The site on this pseudouridine synthase, from an unclassified Bacillota bacterium, poses a mixed chemical problem. Its strands expose leucine, isoleucine and tryptophan among lysines and arginines, so a binder must cover nonpolar surface while accommodating the charges around it. All structures and outcomes described here are computational predictions, not measurements from an assay.

Target sequence: MLNKPRGYVTTLSDEKGRKNVSELVQDCGGRVYPVGRLDLYSEGLLLMTNDGEFANRIMHPKKEIEKKYLVWVSGYREGCEETLRQPIEIDGRMTQPAKLRLLSRKDETALFEFVIHEGRNRQLRRLCEAAGLRVTRLRRIAEGPLTLGELPTGAWRPLNGQELEALERALEGR

Starting sequence of the 77-residue minibinder: SMILDHYLAMSEKDRMEIIMYMAKEAIKYGLSASALRRLVKRVLKEEFPGKYDDEDLKYSVDVFYYRVMFWVELLQQ

In silico complex, binder last:
């Protein structure tokens, strides 16, 4: 598990010479690659593995595990939640409706929890933009039963046995 | 989350009191991230006894840490 910082691409190498997540896991004792992706300026929970079978199970396009995000926005206005719940078109196909909760608000500044079962290109950023919101910070804090907790930004750790078992149960329960 | 659902069922006043207490403690004592997470965990256990399992508590501590930090950052502007 890596807590991906902002400004790192979710690749093992980048043709444009941008910083990539492999730079943050060089000390893990082997070659690992990301399971799924986070956008360049998104942060938070990113699974890293050397097991292709495990990666394929998690990234399965029709059986994706639930992902939970914190989204900080500006430009909040009453009624934007209704627009945020509406599907949008990405690459010629409609998204599933998002689940969201308003966690905190002060004037036009707000913090949301978003829950989605897909990882379409810039999905939450595009959804917020369609509602007239500006995303100031985006963090994935859970992937199925897994949570970041106290893992520092840019740090990584192995999953423990309980986390692996909980993840296996979540994958089977889909 | 089970804790989050119970919290959101509370009045706005009671919700704000819980969050602002922890935000003001974090500022007053200069709490580290770890110390604030311990405070959050203690407060959630006291406010929602028997309303969670271990996974829900772990997730809820993380969510509430960021709810509190939202206010800490605003109050320090």
């Amino acid at each position: 598990m890596l807590n991906k910082p902002r400004g790192y691409v979710t690749t093992l190498s980048d043709e444009k010479g941008r910083k990539n997540v492999s730079e943050l896991v060089q000390d893990c004792g082997g070659r690992v690659y990301p399971v799924g992706r986070l956008d360049l300026y998104s942060e938070g929970l990113l699974l890293m593995t050397n097991d292709g079978e495990f990666a394929n199970r998690i990234m399965h396009p029709k059986k994706e595990i639930e992902k939970k995000y914190l989204v900080w926005v500006s430009g909040y206005r009453e009624g934007c939640e209704e627009t945020l719940r509406q599907p949008i078109e990405i690459d010629g196909r409609m998204t599933q409706p998002a689940k969201l909760r308003l966690l905190s608000r002060k004037d036009e500044t707000a913090l949301f929890e978003f829950v989605i079962h897909e990882g379409r290109n810039r999905q939450l950023r595009r959804l917020c933009e369609a509602a007239g919101l500006r995303v100031t910070r985006l963090r994935r804090i859970a992937e199925g039963p897994l949570t970041l907790g106290e893992l520092p930004t840019g740090a990584w750790r192995p999953l423990n046995g309980q986390e692996l078992e909980a993840l296996e149960r979540a994958l089977e329960g889909r | 989350s089970m804790i989050l659902d119970h919290y959101l069922a509370m009045s706005e006043k009671d919700r704000m009191e819980i969050i602002m207490y922890m935000a003001k403690e974090a500022i007053k004592y200069g709490l580290s991230a770890s110390a604030l997470r311990r405070l959050v965990k203690r407060v959630l256990k006291e406010e929602f006894p028997g309303k969670y399992d271990d996974e829900d508590l772990k997730y809820s501590v993380d969510v509430f840490y960021y709810r509190v930090m939202f206010w800490v950052e605003l109050l320090q502007q």

The binder lays helix 4 across the target's strands, with further contacts from helices 1 and 3. Each mutant is compared with the parent sequence, meaning the best design up to that point.

The first mutant, D62->G, changes a helix 4 aspartate that grazes target I141, L148 and G149. Against the target, it makes for a much worse predicted binder. The pose shifts, leaving G62 in marginal contact with target P152. Glycine may destabilize the helix, which would matter more than the faint contacts lost.

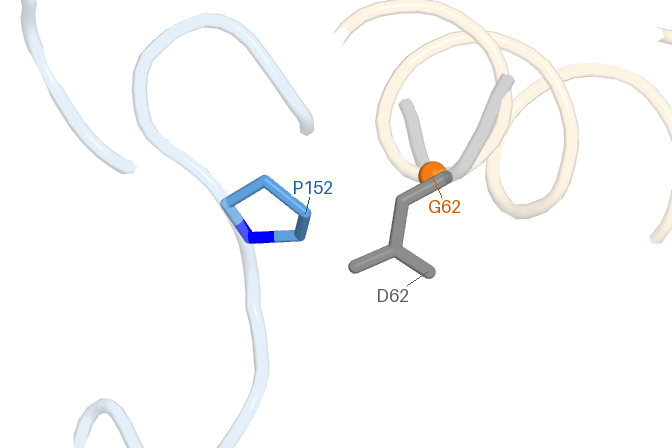
D62->G near target P152, with the old binder laid onto the new pose; the old side chain is gray, the new one orange and target residues blue. Throughout, dashed lines are the polar contacts of just the one model drawn; the description keeps to bonds found in a majority of the models.

R67->F and F70->I alter helix 4 together. Binder R67 packs against target L103 and hydrogen-bonds to its backbone, while binder F70 lies against target S104, R105, K106, T109, A110 and L111. In their presence, predicted binding appears diminished. F67 covers target L103, S104 and L111 without the hydrogen bond, and I70 leaves the phenylalanine's patch for target W72 and R137. Binder Y66 also loses its hydrogen bond to target R139. Either change could be responsible.

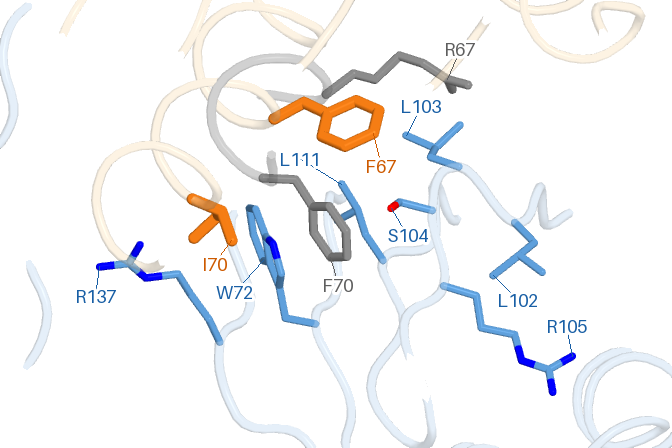
R67->F and F70->I with target W72, L103, S104, L111 and R137.

The next mutant combines E55->Q and Y59->T in helix 4. E55 only brushes target P145 and A166, whereas Y59 rests on target K68, I141, A142 and T147 and hydrogen-bonds to E113. The pair reads as a large loss for predicted binding. Neither new residue holds a steady contact. Threonine is probably too short to replace the tyrosine, although its effect is not isolated.

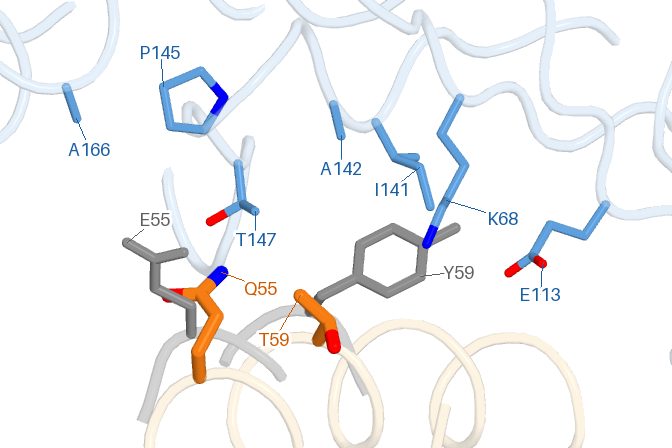
E55->Q and Y59->T with target K68, E113, I141, P145 and T147.

E55->R and R67->Y revisit the peripheral glutamate and the arginine on target L103. The modelled interface after these changes is plausibly more stable, and this mutant becomes the parent sequence. R55 merely grazes target P145. Y67 keeps the backbone hydrogen bond to target L103 and extends its packing to S104, which also gains a hydrogen bond from binder W71. A ring with a polar tip may suit this strand, but the two changes share the result.

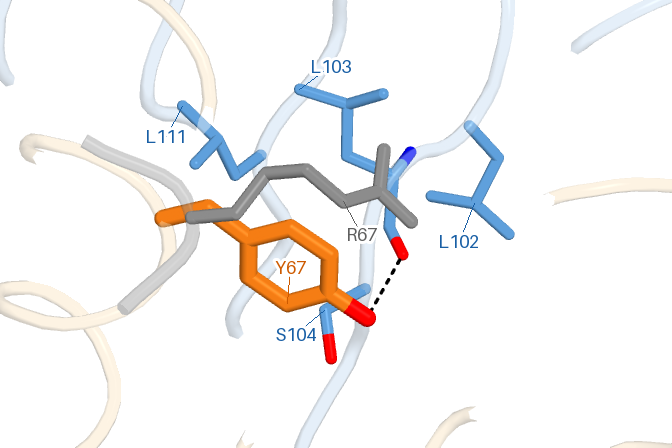
R67->Y with target L102, L103, S104 and L111.

Y66->E replaces a helix 4 tyrosine that packs against target L70, W72 and R139 and hydrogen-bonds to that arginine. If tested, this mutant is expected to come out far behind the parent sequence. E66 still touches target L70 and W72 and forms salt bridges with R137 and R139. Charge pairing apparently cannot make up for a broad ring over the nonpolar residues.

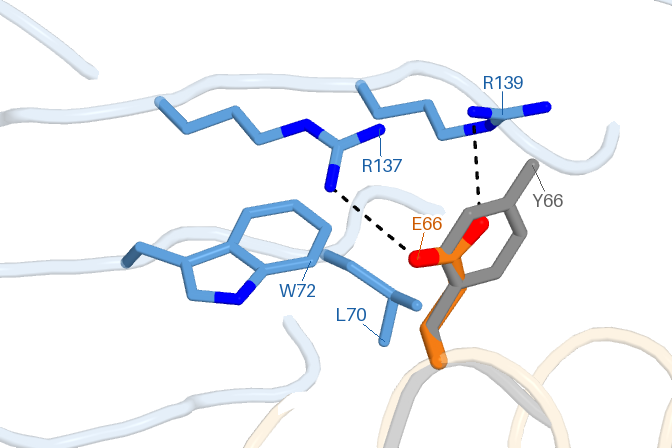
Y66->E with target L70, W72, R137 and R139.

I18->M changes a helix 2 residue with no persistent target contact. After it, the binder shows a loss in predicted affinity relative to the parent sequence. M18 makes no lasting contact either, so the interface offers no explanation.

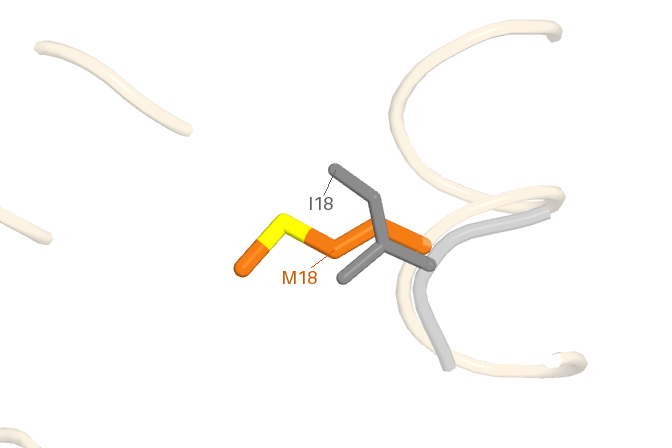
I18->M, with no target residue near enough to be drawn.

Y66->I returns to the tyrosine over target L70, W72 and R139. Against the target, it makes for a far worse binder in the prediction. I66 packs against the same residues but cannot hydrogen-bond to R139. Taken with the glutamate, this suggests that neither charge nor hydrophobicity alone replaces the flat ring and its hydroxyl.

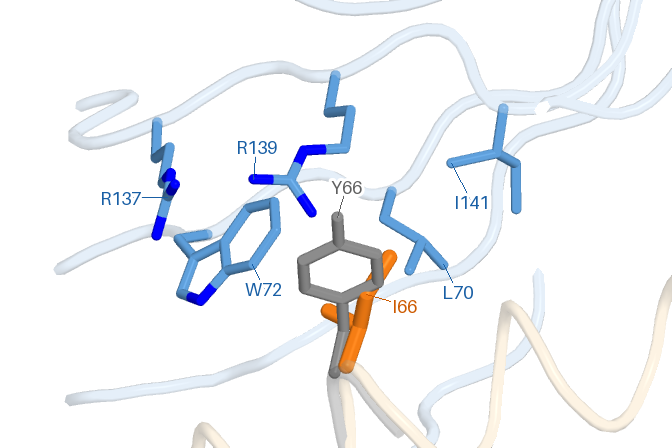
Y66->I with target L70, W72, R139 and I141.

L4->E changes a helix 1 leucine that sits against target R101 and L103. In its presence, modelled binding appears greatly diminished. The mutant has no reliable placement on the target. A carboxylate probably cannot cover L103 as leucine does, even with an arginine nearby.

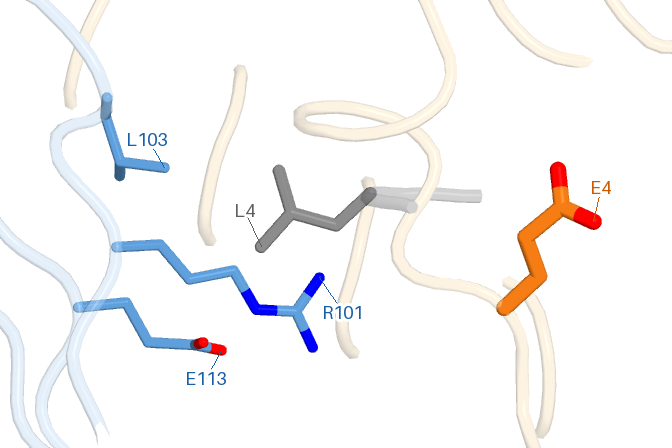
L4->E laid onto the earlier design's pose, with target R101, L103 and E113.

Y59->R and Y66->Q replace both the tyrosine beside target E113 and I141 and the one over target L70, W72 and R139. Together they amount to a large predicted loss for binding. The complex is too uncertain for new contacts to be assigned. Flexible polar chains are likely poor substitutes for the rings, though the two effects cannot be separated.

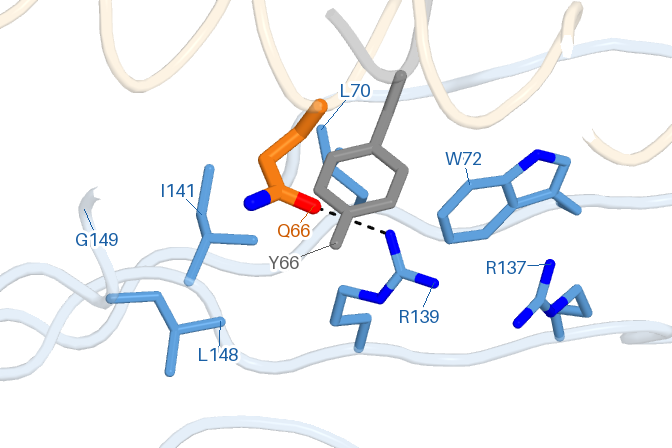
Y66->Q with target L70, W72, R137, R139 and I141.

Y59->W accompanies F70->H. The tyrosine hydrogen-bonds to target E113, and the phenylalanine now contacts target W72, S104, R105, T109, A110 and L111. The computed interface is plausibly much less stable afterwards. No dependable pose emerges. Tryptophan lacks the hydroxyl and histidine is smaller and more polar than phenylalanine, so either could be at fault.

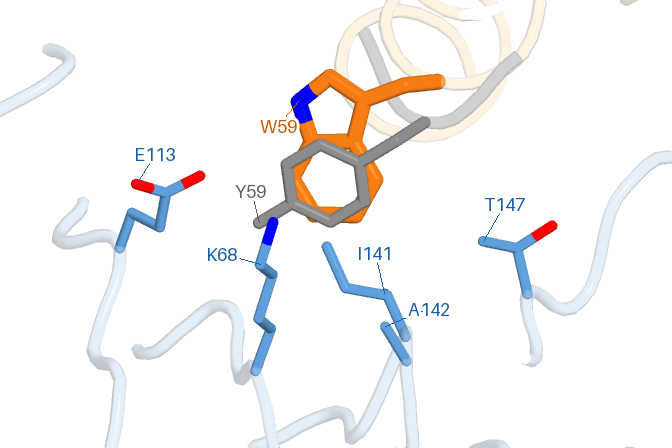
Y59->W with target K68, E113, I141, A142 and T147.

R37->Y and F70->Y change that same phenylalanine and a helix 3 arginine that hydrogen-bonds to the backbone of target G149 and packs against E150. If tested, the mutant is predicted to fall far behind the parent sequence. Its position on the target is unresolved. Losing the arginine's hold on the loop or burying a hydroxyl near target L111 might each account for this.

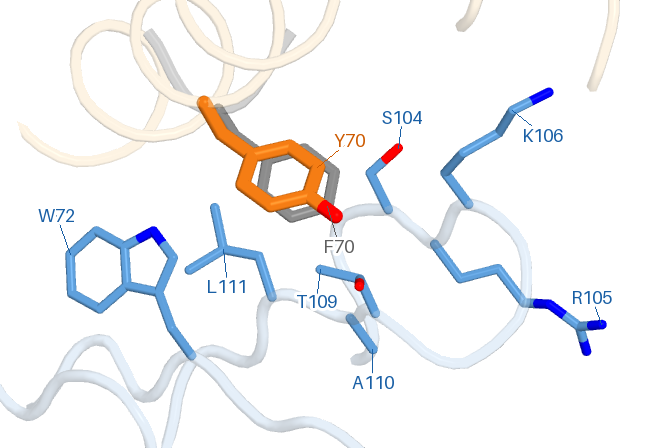
F70->Y laid onto the earlier design's pose, with target W72, S104, T109 and L111.

D5->N and L74->F alter a helix 1 aspartate salt-bridged to target R101 and a helix 4 leucine against target K106. The binder then shows a loss in predicted affinity. N5 retains only a hydrogen bond to target R101, while F74 touches both K106 and T109. The added packing may not repay the lost charge pair, but neither change is examined alone.

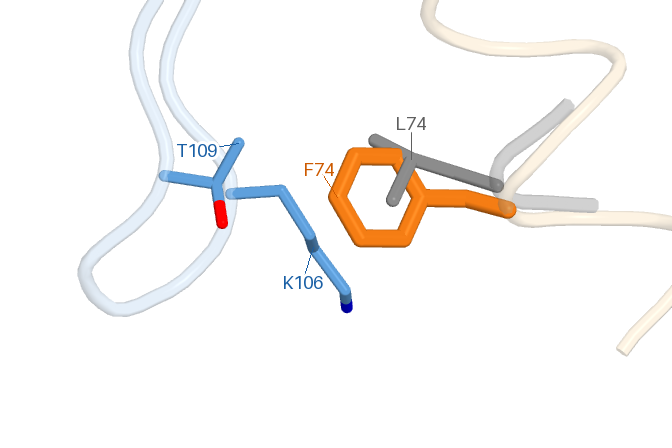
L74->F with target K106 and T109.

E25->R and R55->S change a helix 2 residue without steady target contact and the arginine that grazes target P145. They make for a better predicted binder and are carried forward in the parent sequence. Neither new side chain engages the target consistently, so contacts do not explain the gain.

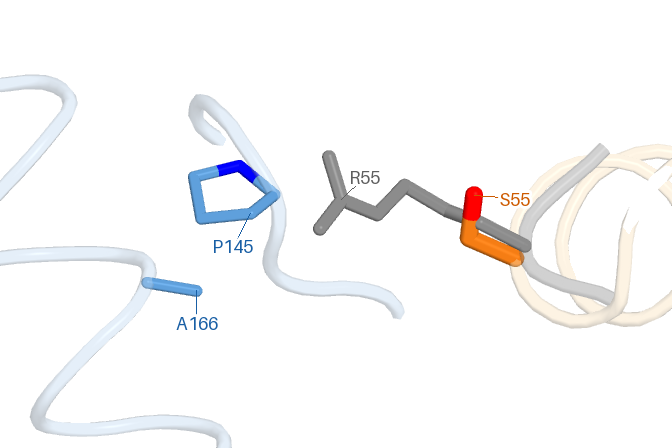
R55->S with target P145 and A166.

F70->W changes the ring that, in this parent sequence, lies against target W72, S104, T109, A110 and L111. In its presence, predicted binding appears enhanced, and the change is retained. W70 keeps those contacts and reaches target R105. Elsewhere, binder L8 meets target L103, binder Y66 meets target I141, and binder D62 hydrogen-bonds to the backbone of target G149. The larger indole probably fills the patch more fully and helps seat the rest of the binder.

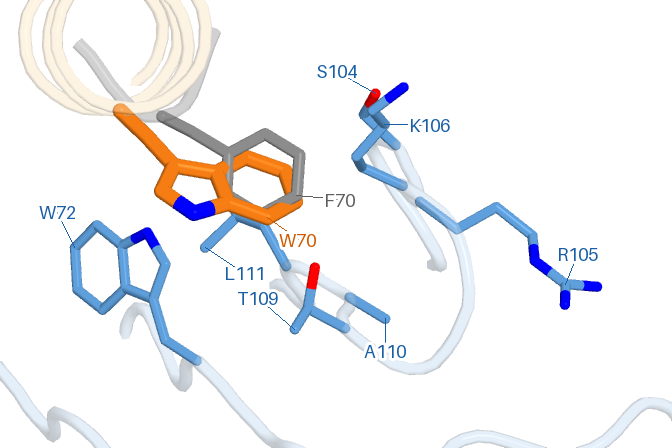
F70->W with target W72, S104, R105, T109, A110 and L111.

S34->A and D62->E change a helix 3 serine that brushes target E150 and the aspartate now bonded to target G149. The pair is a non-event for predicted binding, and the parent sequence stands. A34 makes no steady contact, E62 packs against target G149 without the hydrogen bond, and binder Y66 loses contact with target I141. These interactions seem dispensable, unless the two changes offset each other.

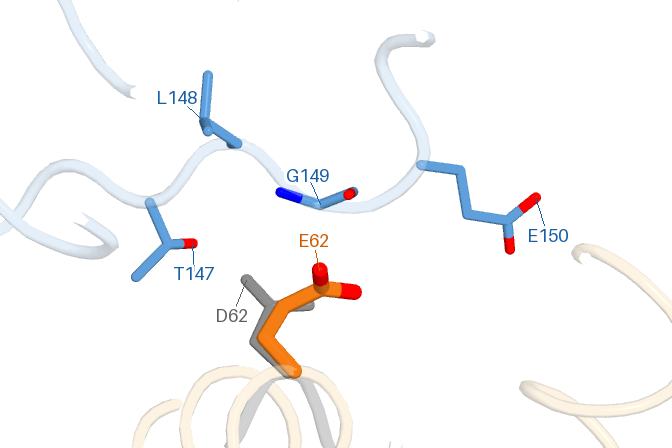
D62->E with target T147, L148, G149 and E150.

The best design carries E25->R, E55->S, R67->Y and F70->W. It is predicted to bind far better than the starting design, through a confidently modelled interface.

Final sequence: SMILDHYLAMSEKDRMEIIMYMAKRAIKYGLSASALRRLVKRVLKEEFPGKYDDSDLKYSVDVFYYYVMWWVELLQQ

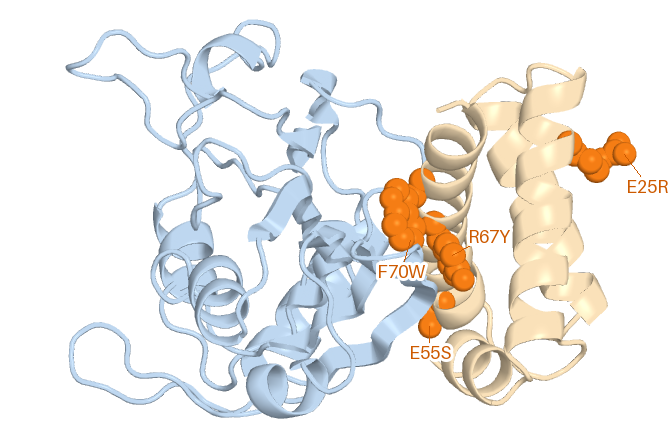
The final complex, with the target pale blue, the binder pale orange and side chains that differ from the start as orange spheres.

For this target, the predictions favor a face of aromatic residues along binder helix 4. Single changes support tyrosine at 66, over target L70, W72 and R139, and tryptophan at 70, against target W72 and the S104 to L111 patch. Paired changes suggest tyrosine at 59, bonded to target E113, and at 67, bonded to the backbone of target L103. Binder W71 and L74 cover target K106, and binder E73 pairs with target R137, although these roles are not tested individually.

At the edges, the predictions favor leucine at binder position 4 against target L103 and, less certainly, retaining binder D5 opposite target R101 and binder R37 at target G149. Binder position 62 appears to accept either acidic residue, and 55 needs no target contact. They disfavor glycine at 62, methionine at 18, smaller side chains in place of the interface rings, and carboxylates at 4 or 66, even where a target arginine offers a salt bridge.